The target was an EthD family reductase from Bacillus sp. EB106-08-02-XG196.

Target sequence: MAKMVIMYEEPTDKEKFDQHYFDVHVPLGRKIPNIIKDSVHRVVDSQNTNLNFYLMTILEFENMEKLQEAFANPKQNK

Starting nanobody, numbered sequentially: QVQLQESGGGLVQPGGSLRLSCAASGTLVGNTDMGWYRQAPGKERELVASILFFGITDYAESVEGRFTISRDNVKNTLYLQMNSLKPEDTAMYYCRDYFKDSWGQGTQVTVSS

Here is the predicted structure of the unmutated complex.
């Protein structure tokens, strides 16, 4: 089992960020192959860092090979 | 703090080509989702092309096969290659950093015979 963790910094406008993320980013992200499970989490607090994180996405893959394959040649709309 | 500056617009005949550039500061084009929008007179601003930080691209149906979005992370610049231009492509073109909700000032593209 392999997981990719994506951390998003606090945006200037949370409402506009959420609109893009859920309306555009997530649907296009479903073109990433080999994803077994995905989850989205609001970040409540960040400690031991100067960064203010807002949102975290976890993508789960069967193994590291499947994760690496997914980002080697991402499917593109032509 | 994010600044986006478009360039490369101009007057071109139908069938011609232009490459638009969007120079960025205060953000890294490879670490954000970016897009090109356009607005023709009397119309709403519409999405033309997007590139997500992990490299997936998407295009409006009206430009697919003719336009190509790309980026150069070293120059920190977003591009739109526009080929086979048509009069209906005439518009003000804007680049956008989705995560910072930042827009450039626009560059005019005019396609006329």
């Amino acid at each position: 089992m392999a997981k990719m963790v994506i951390m998003y910094e606090e945006p200037t406008d949370k409402e506009k960020f959420d609109q893009h993320y859920f309306d555009v980013h997530v649907p296009l992200g479903r073109k990433i192959p080999n994803i077994i499970k995905d989850s989205v989490h609001r970040v409540v607090d960040s400690q031991n860092t100067n960064l203010n994180f807002y949102l975290m996405t976890i993508l789960e893959f069967e193994n590291m090979e499947k994760l690496q394959e997914a980002f080697a040649n991402p499917k593109q709309n032509k | 703090q994010v600044q986006l500056q478009e360039s490369g617009g101009g007057l071109v005949q139908p069938g011609g080509s232009l490459r638009l550039s969007c120079a960025a500061s205060g953000t890294l084009v490879g670490n954000t989702d970016m897009g090109w929008y356009r607005q023709a007179p009397g119309k709403e601003r519409e999405l033309v092309a997007s590139i997500l930080f992990f490299g997936i691209t998407d295009y409006a149906e009206s430009v697919e096969g003719r336009f190509t979005i790309s980026r150069d992370n070293v120059k920190n610049t977003l591009y739109l290659q526009m080929n086979s231009l048509k009069p209906e492509d005439t518009a003000m073109y804007y680049c956008r950093d989705y995560f910072k909700d930042s827009w450039g000032q626009g560059t005019q593209v005019t396609v006329s015979s």

All structures and outcomes below came from computational prediction, and binding was never measured.

With D33H in CDR1, the nanobody was predicted to form a less stable complex. Its D33 had hydrogen-bonded to target H20 and H25, and a carboxylate plausibly suited these histidines better than another imidazole did. The mutant could not be placed reliably, so its contacts were unknown.

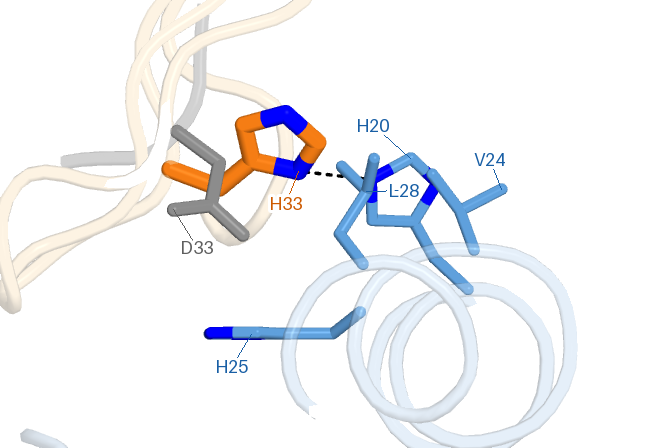
D33H near target H20 and H25, with the old side chain gray, the new one orange and target residues blue. Here and below, any dashes link polar atoms that lie close in one sampled model; some don't hold up in repeat predictions, and the text doesn't count them.

Relative to the parent, D33S/F53L/K100Y/D101T lowered predicted affinity. Besides replacing D33, it removed the F53 ring from target I6, Y8 and H25 and the D101 charge that paired with target K16. Binder K100 had only grazed the target. The pose was uncertain, and no single mutation could be blamed.

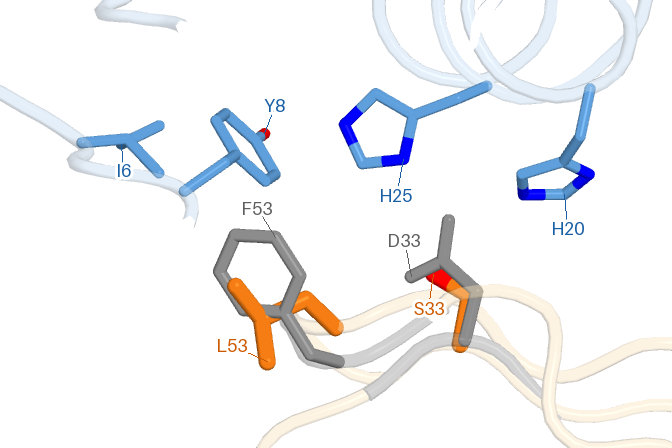
F53L and D33S, laid onto the parent pose, with target I6, Y8, H20 and H25.

Mutant N31L/I56W showed a loss in computed affinity. Binder N31 had made no lasting contact, whereas I56 had rested against target L28 and K31. The larger tryptophan may have fitted poorly in this setting, but there was no dependable pose to check this against.

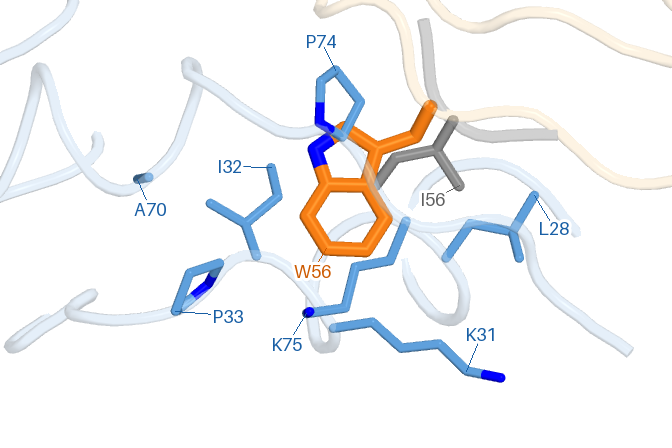
I56W near target L28, K31, I32 and P33.

D33S alone was a predicted setback, again with an unresolved binding mode. Serine is shorter than aspartate and uncharged, so it probably could not engage target H20 and H25 in the same way. The parent kept D33.

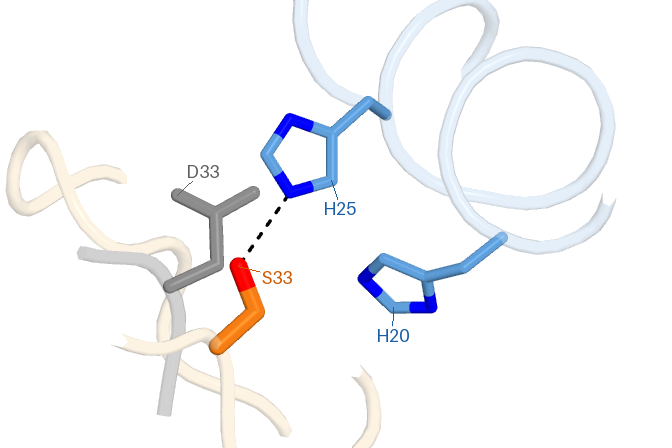
D33S with target H20 and H25.

For modelled binding, T57L in CDR2 was roughly neutral. Binder T57 had no persistent contact, and leucine only brushed target K75, while neighboring I56 gained contact with target I32. The mutation was not retained.

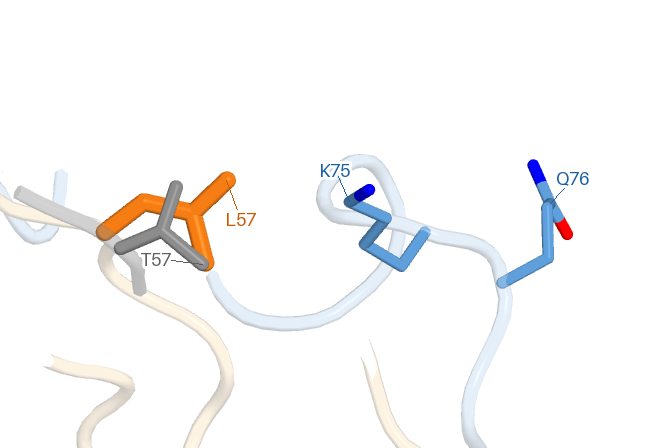
T57L near target K75 and Q76.

D33L/L52R/D58G/Y98F sharply reduced predicted affinity. It removed the hydrogen-bonding group at binder position 33, changed both L52 and D58, which had lain against target L28, and took the hydroxyl from Y98 beside target H20. An arginine next to the nonpolar L28 was a plausible liability, but the mutations were not separated and no reliable pose emerged.

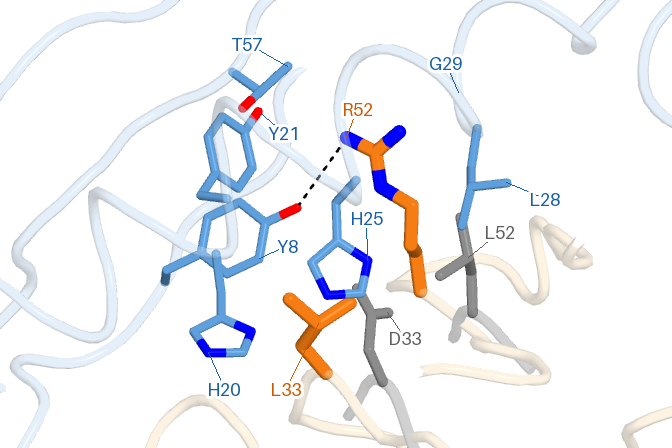
L52R and D33L with target H20, H25 and L28.

On acquiring D33N/F99W, the binder was expected to form a less stable complex. Asparagine kept the shape of D33 without its charge, and tryptophan enlarged the CDR3 ring that had sat among target Y8, F17 and H20. Either could have disturbed this region; the placement was too uncertain to tell.

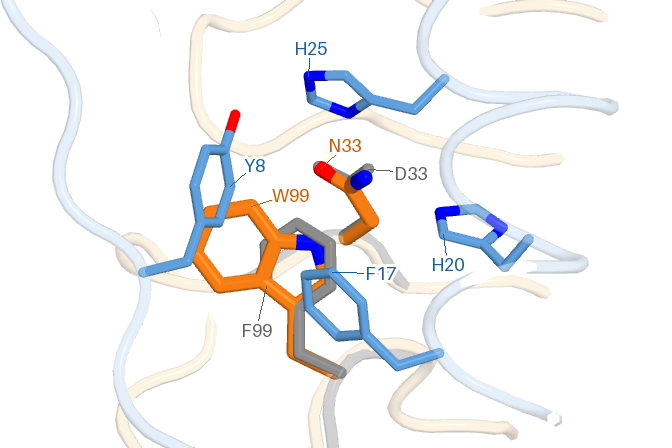
F99W and D33N, laid onto the parent pose, with target Y8, F17, H20 and H25.

Against the parent, S50T/T57Y raised predicted affinity. Neither original residue had touched the target consistently. T50, with its added methyl group, now met target L28, Y57 lay against target Q76, and binder I56 gained contact with target I32. This wider CDR2 footprint probably explained the gain, and the double mutant became the parent.

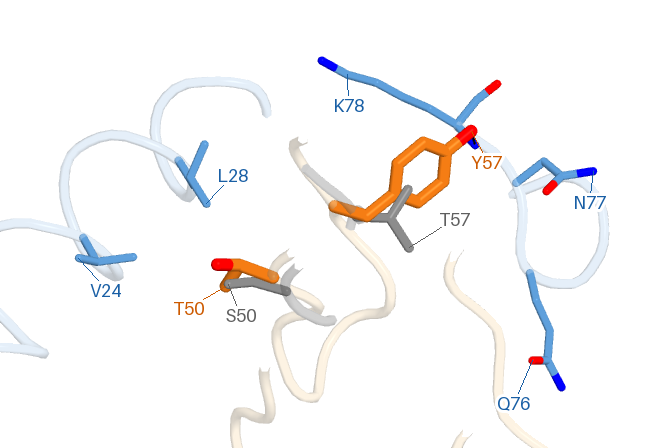
T57Y and S50T with target L28, Q76 and N77.

Mutant Y98G gave a further gain in computed affinity. Binder Y98 had packed against target H20, which glycine scarcely reached. However, binder F99 now also contacted target Y21 and H25, and D33 packed against H25, suggesting that losing the ring let these residues settle closer. Binder D101 lost its salt bridge to target K16 but also escaped the like charge of target D13. Y98G was carried forward.

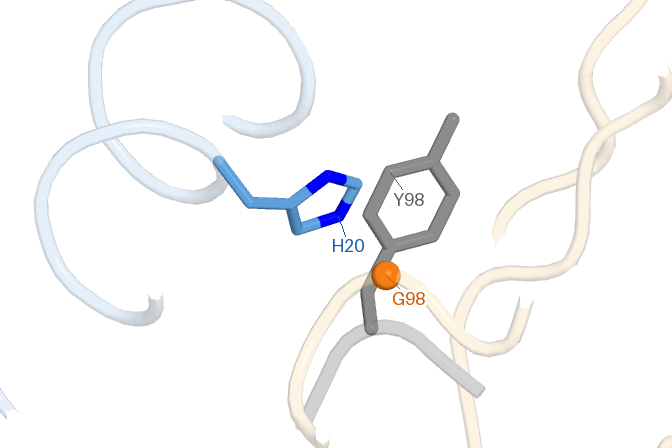
Y98G beside target H20.

I56W/Y57L was a setback in the prediction. In the current parent, Y57 lay along target residues K75 to K78 and hydrogen-bonded to the backbone of K75 and N77. Leucine engaged only Q76, by packing and a hydrogen bond from its own backbone. W56 gave up target L28 and K31, kept I32 and reached P33, F71 and Q76. These contacts, with a new salt bridge from binder E64 to target K75, apparently did not make up for those lost.

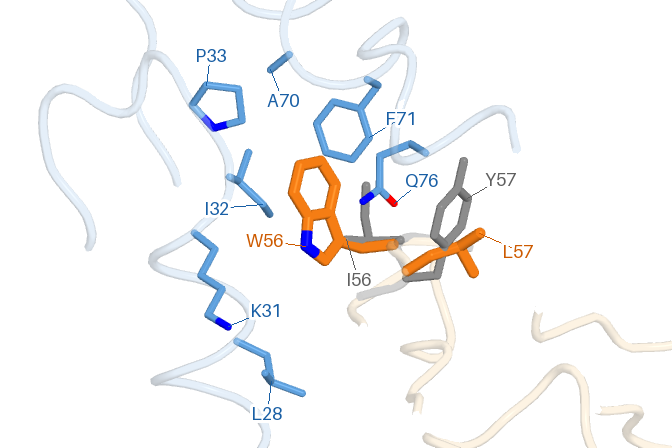
I56W and Y57L, with the parent laid onto the new pose, near target I32, P33, F71 and Q76.

For predicted binding, F54Q/I56W was detrimental. Binder F54 had occupied a hydrophobic patch formed by target I6, I32 and F71, of which glutamine touched only F71. W56 spread over target I32, P33, P74, K75 and N77 and hydrogen-bonded to the A70 backbone. Poorer filling of the patch may have outweighed this in the combination.

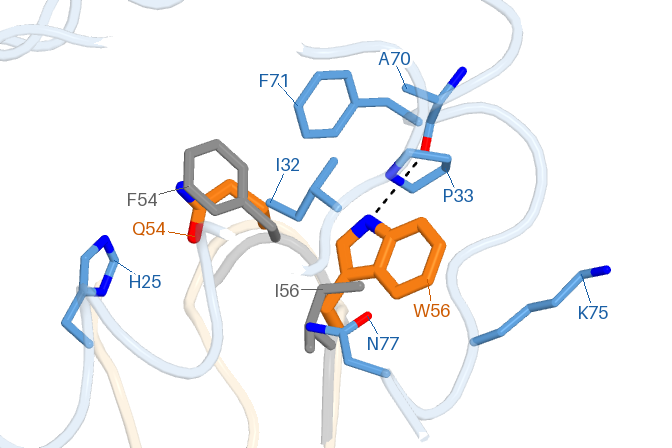
I56W and F54Q with target I32, P33, A70 and F71.

F54Q/Y57L also lowered modelled affinity. Q54 hydrogen-bonded to target H25 and kept I32 and F71, but lost I6. L57 made a backbone hydrogen bond to target K31 in place of the tyrosine's contacts with K75 to K78. The new polar interactions seemed insufficient to replace the packing of the two rings.

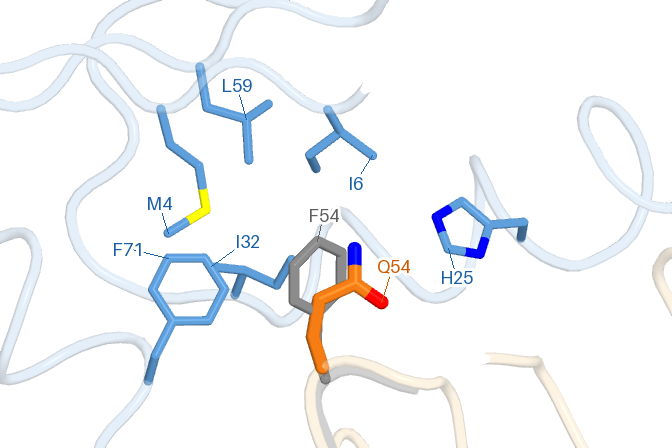
F54Q with target I6, H25, I32 and F71.

With V29L in CDR1, the complex was predicted to be about as stable as before. Neither side chain made steady contact with the target, although binder D101 drifted back toward target D13. The parent was unchanged.

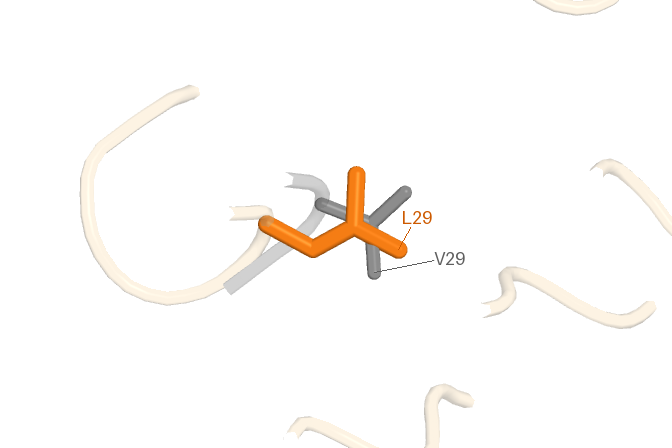
V29L, with no target residue close enough to be drawn.

Compared with the parent, Y57P greatly lowered predicted affinity. The packing and hydrogen bonds along target K75 to K78 disappeared, leaving only a glancing contact with target K31. Proline also restricts the backbone and lacks an amide hydrogen, so it may have distorted CDR2.

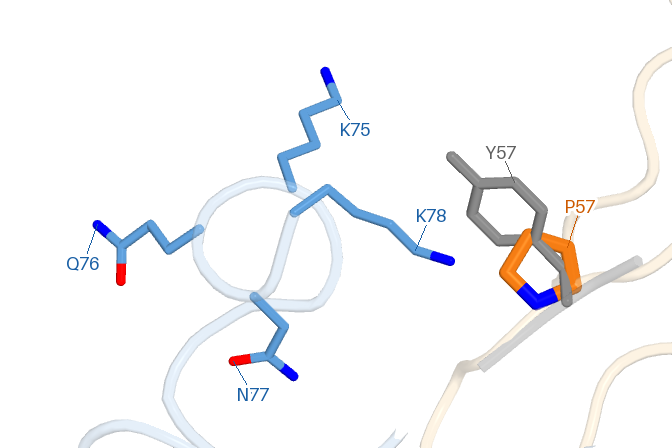
Y57P with target K75, Q76, N77 and K78.

Mutant N31L/F53G/Y57I/G98E showed a large loss in computed affinity. G53 no longer reached target I6, Y8 and H25, I57 lost the K75 to K78 stretch, and L31 remained out of contact. E98 packed against target H20. The pose shifted, breaking a salt bridge between binder D58 and target K31 and returning binder D101 to target K16 and D13. Losing two aromatic anchors was a likely cause, though not an isolated one.

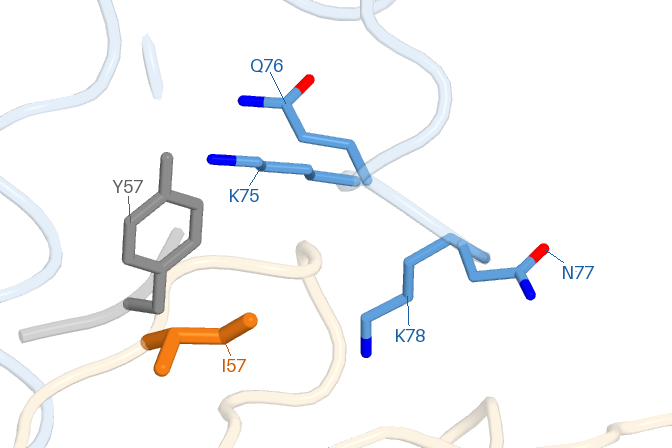
Y57I with target K75, Q76, N77 and K78.

Y59P/F99Y was a major predicted setback. Binder Y59 had only skimmed target K78, and Y99 kept the phenylalanine's contacts with target Y8, F17, H20, Y21 and H25 while adding a hydrogen bond to H25. The contacts did not explain the result. Proline may have strained the strand at the end of CDR2, or the hydroxyl may have been costly to bury.

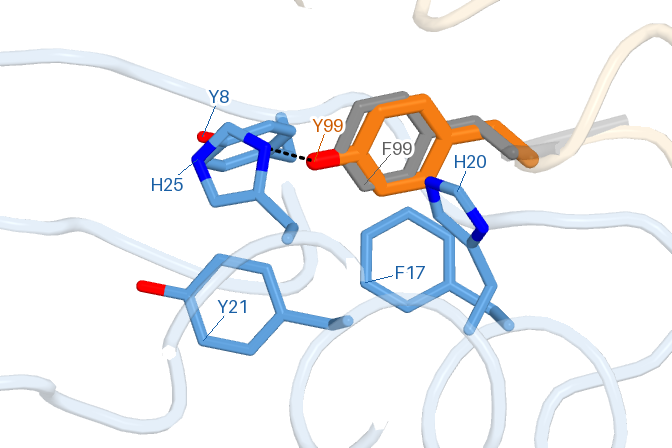
F99Y among target Y8, F17, H20, Y21 and H25.

For modelled binding, F53I/F54Q/I56W/Y57L was beneficial. I53 kept target I6 and Y8 but released H25. Q54 covered I6, I32 and F71, as phenylalanine had, and also reached target M4. W56 left L28 and spanned target K31, I32, P33, F71 and Q76, while L57 held Q76 through packing and a backbone hydrogen bond. Binder K100 and D101 gained salt bridges to target E9 and K16, respectively.

Every pairing of F54Q, I56W and Y57L had fared worse than the same parent, so the mutations appeared to depend on one another. The smaller I53 may have let the loop reseat, but the other three were never tested together without it. All four were retained.

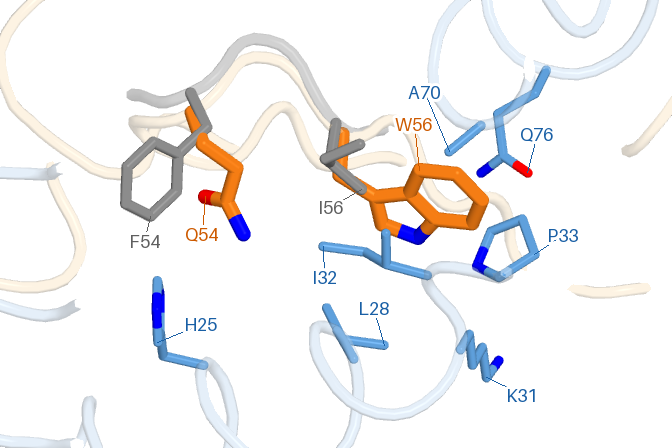
I56W and F54Q, with the parent laid onto the new pose, near target K31, I32, P33 and Q76.

This mutant was the best design overall, with a confidently modelled interface and a predicted affinity far above that of the starting nanobody. It carried S50T/F53I/F54Q/I56W/T57L/Y98G.

Final sequence: QVQLQESGGGLVQPGGSLRLSCAASGTLVGNTDMGWYRQAPGKERELVATILIQGWLDYAESVEGRFTISRDNVKNTLYLQMNSLKPEDTAMYYCRDGFKDSWGQGTQVTVSS

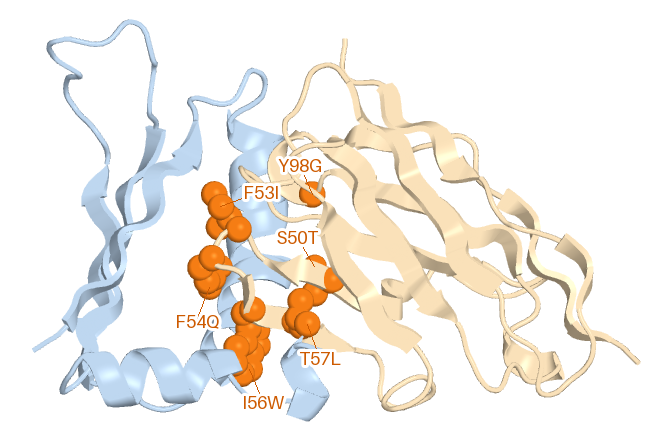
The final complex, with the target pale blue, the binder pale orange and side chains that differ from the start as orange spheres.

The predictions favored a binder with aspartate at position 33, hydrogen-bonded to target H20 and H25, and phenylalanine at 99, set among target Y8, F17, H20, Y21 and H25. Glycine was preferred to tyrosine at the adjacent position 98. In CDR2, they favored nonpolar packing from T50 and L52 against target L28 and from position 53 against target I6 and Y8. Binder positions 54, 56 and 57 needed to cover target I32, F71 and the region around Q76 as a matched set: either F54, I56 and Y57 alongside F53 or, better, Q54, W56 and L57 alongside I53. Binder D58, K100 and D101 supplied opposite charges for target K31, E9 and K16.

The predictions argued against replacing binder D33, placing proline at 57, or mixing the two CDR2 sets piecemeal. Proline at 59, glycine at 53, arginine at 52 and larger rings at 99 also warranted caution, although each appeared only in combination with other mutations.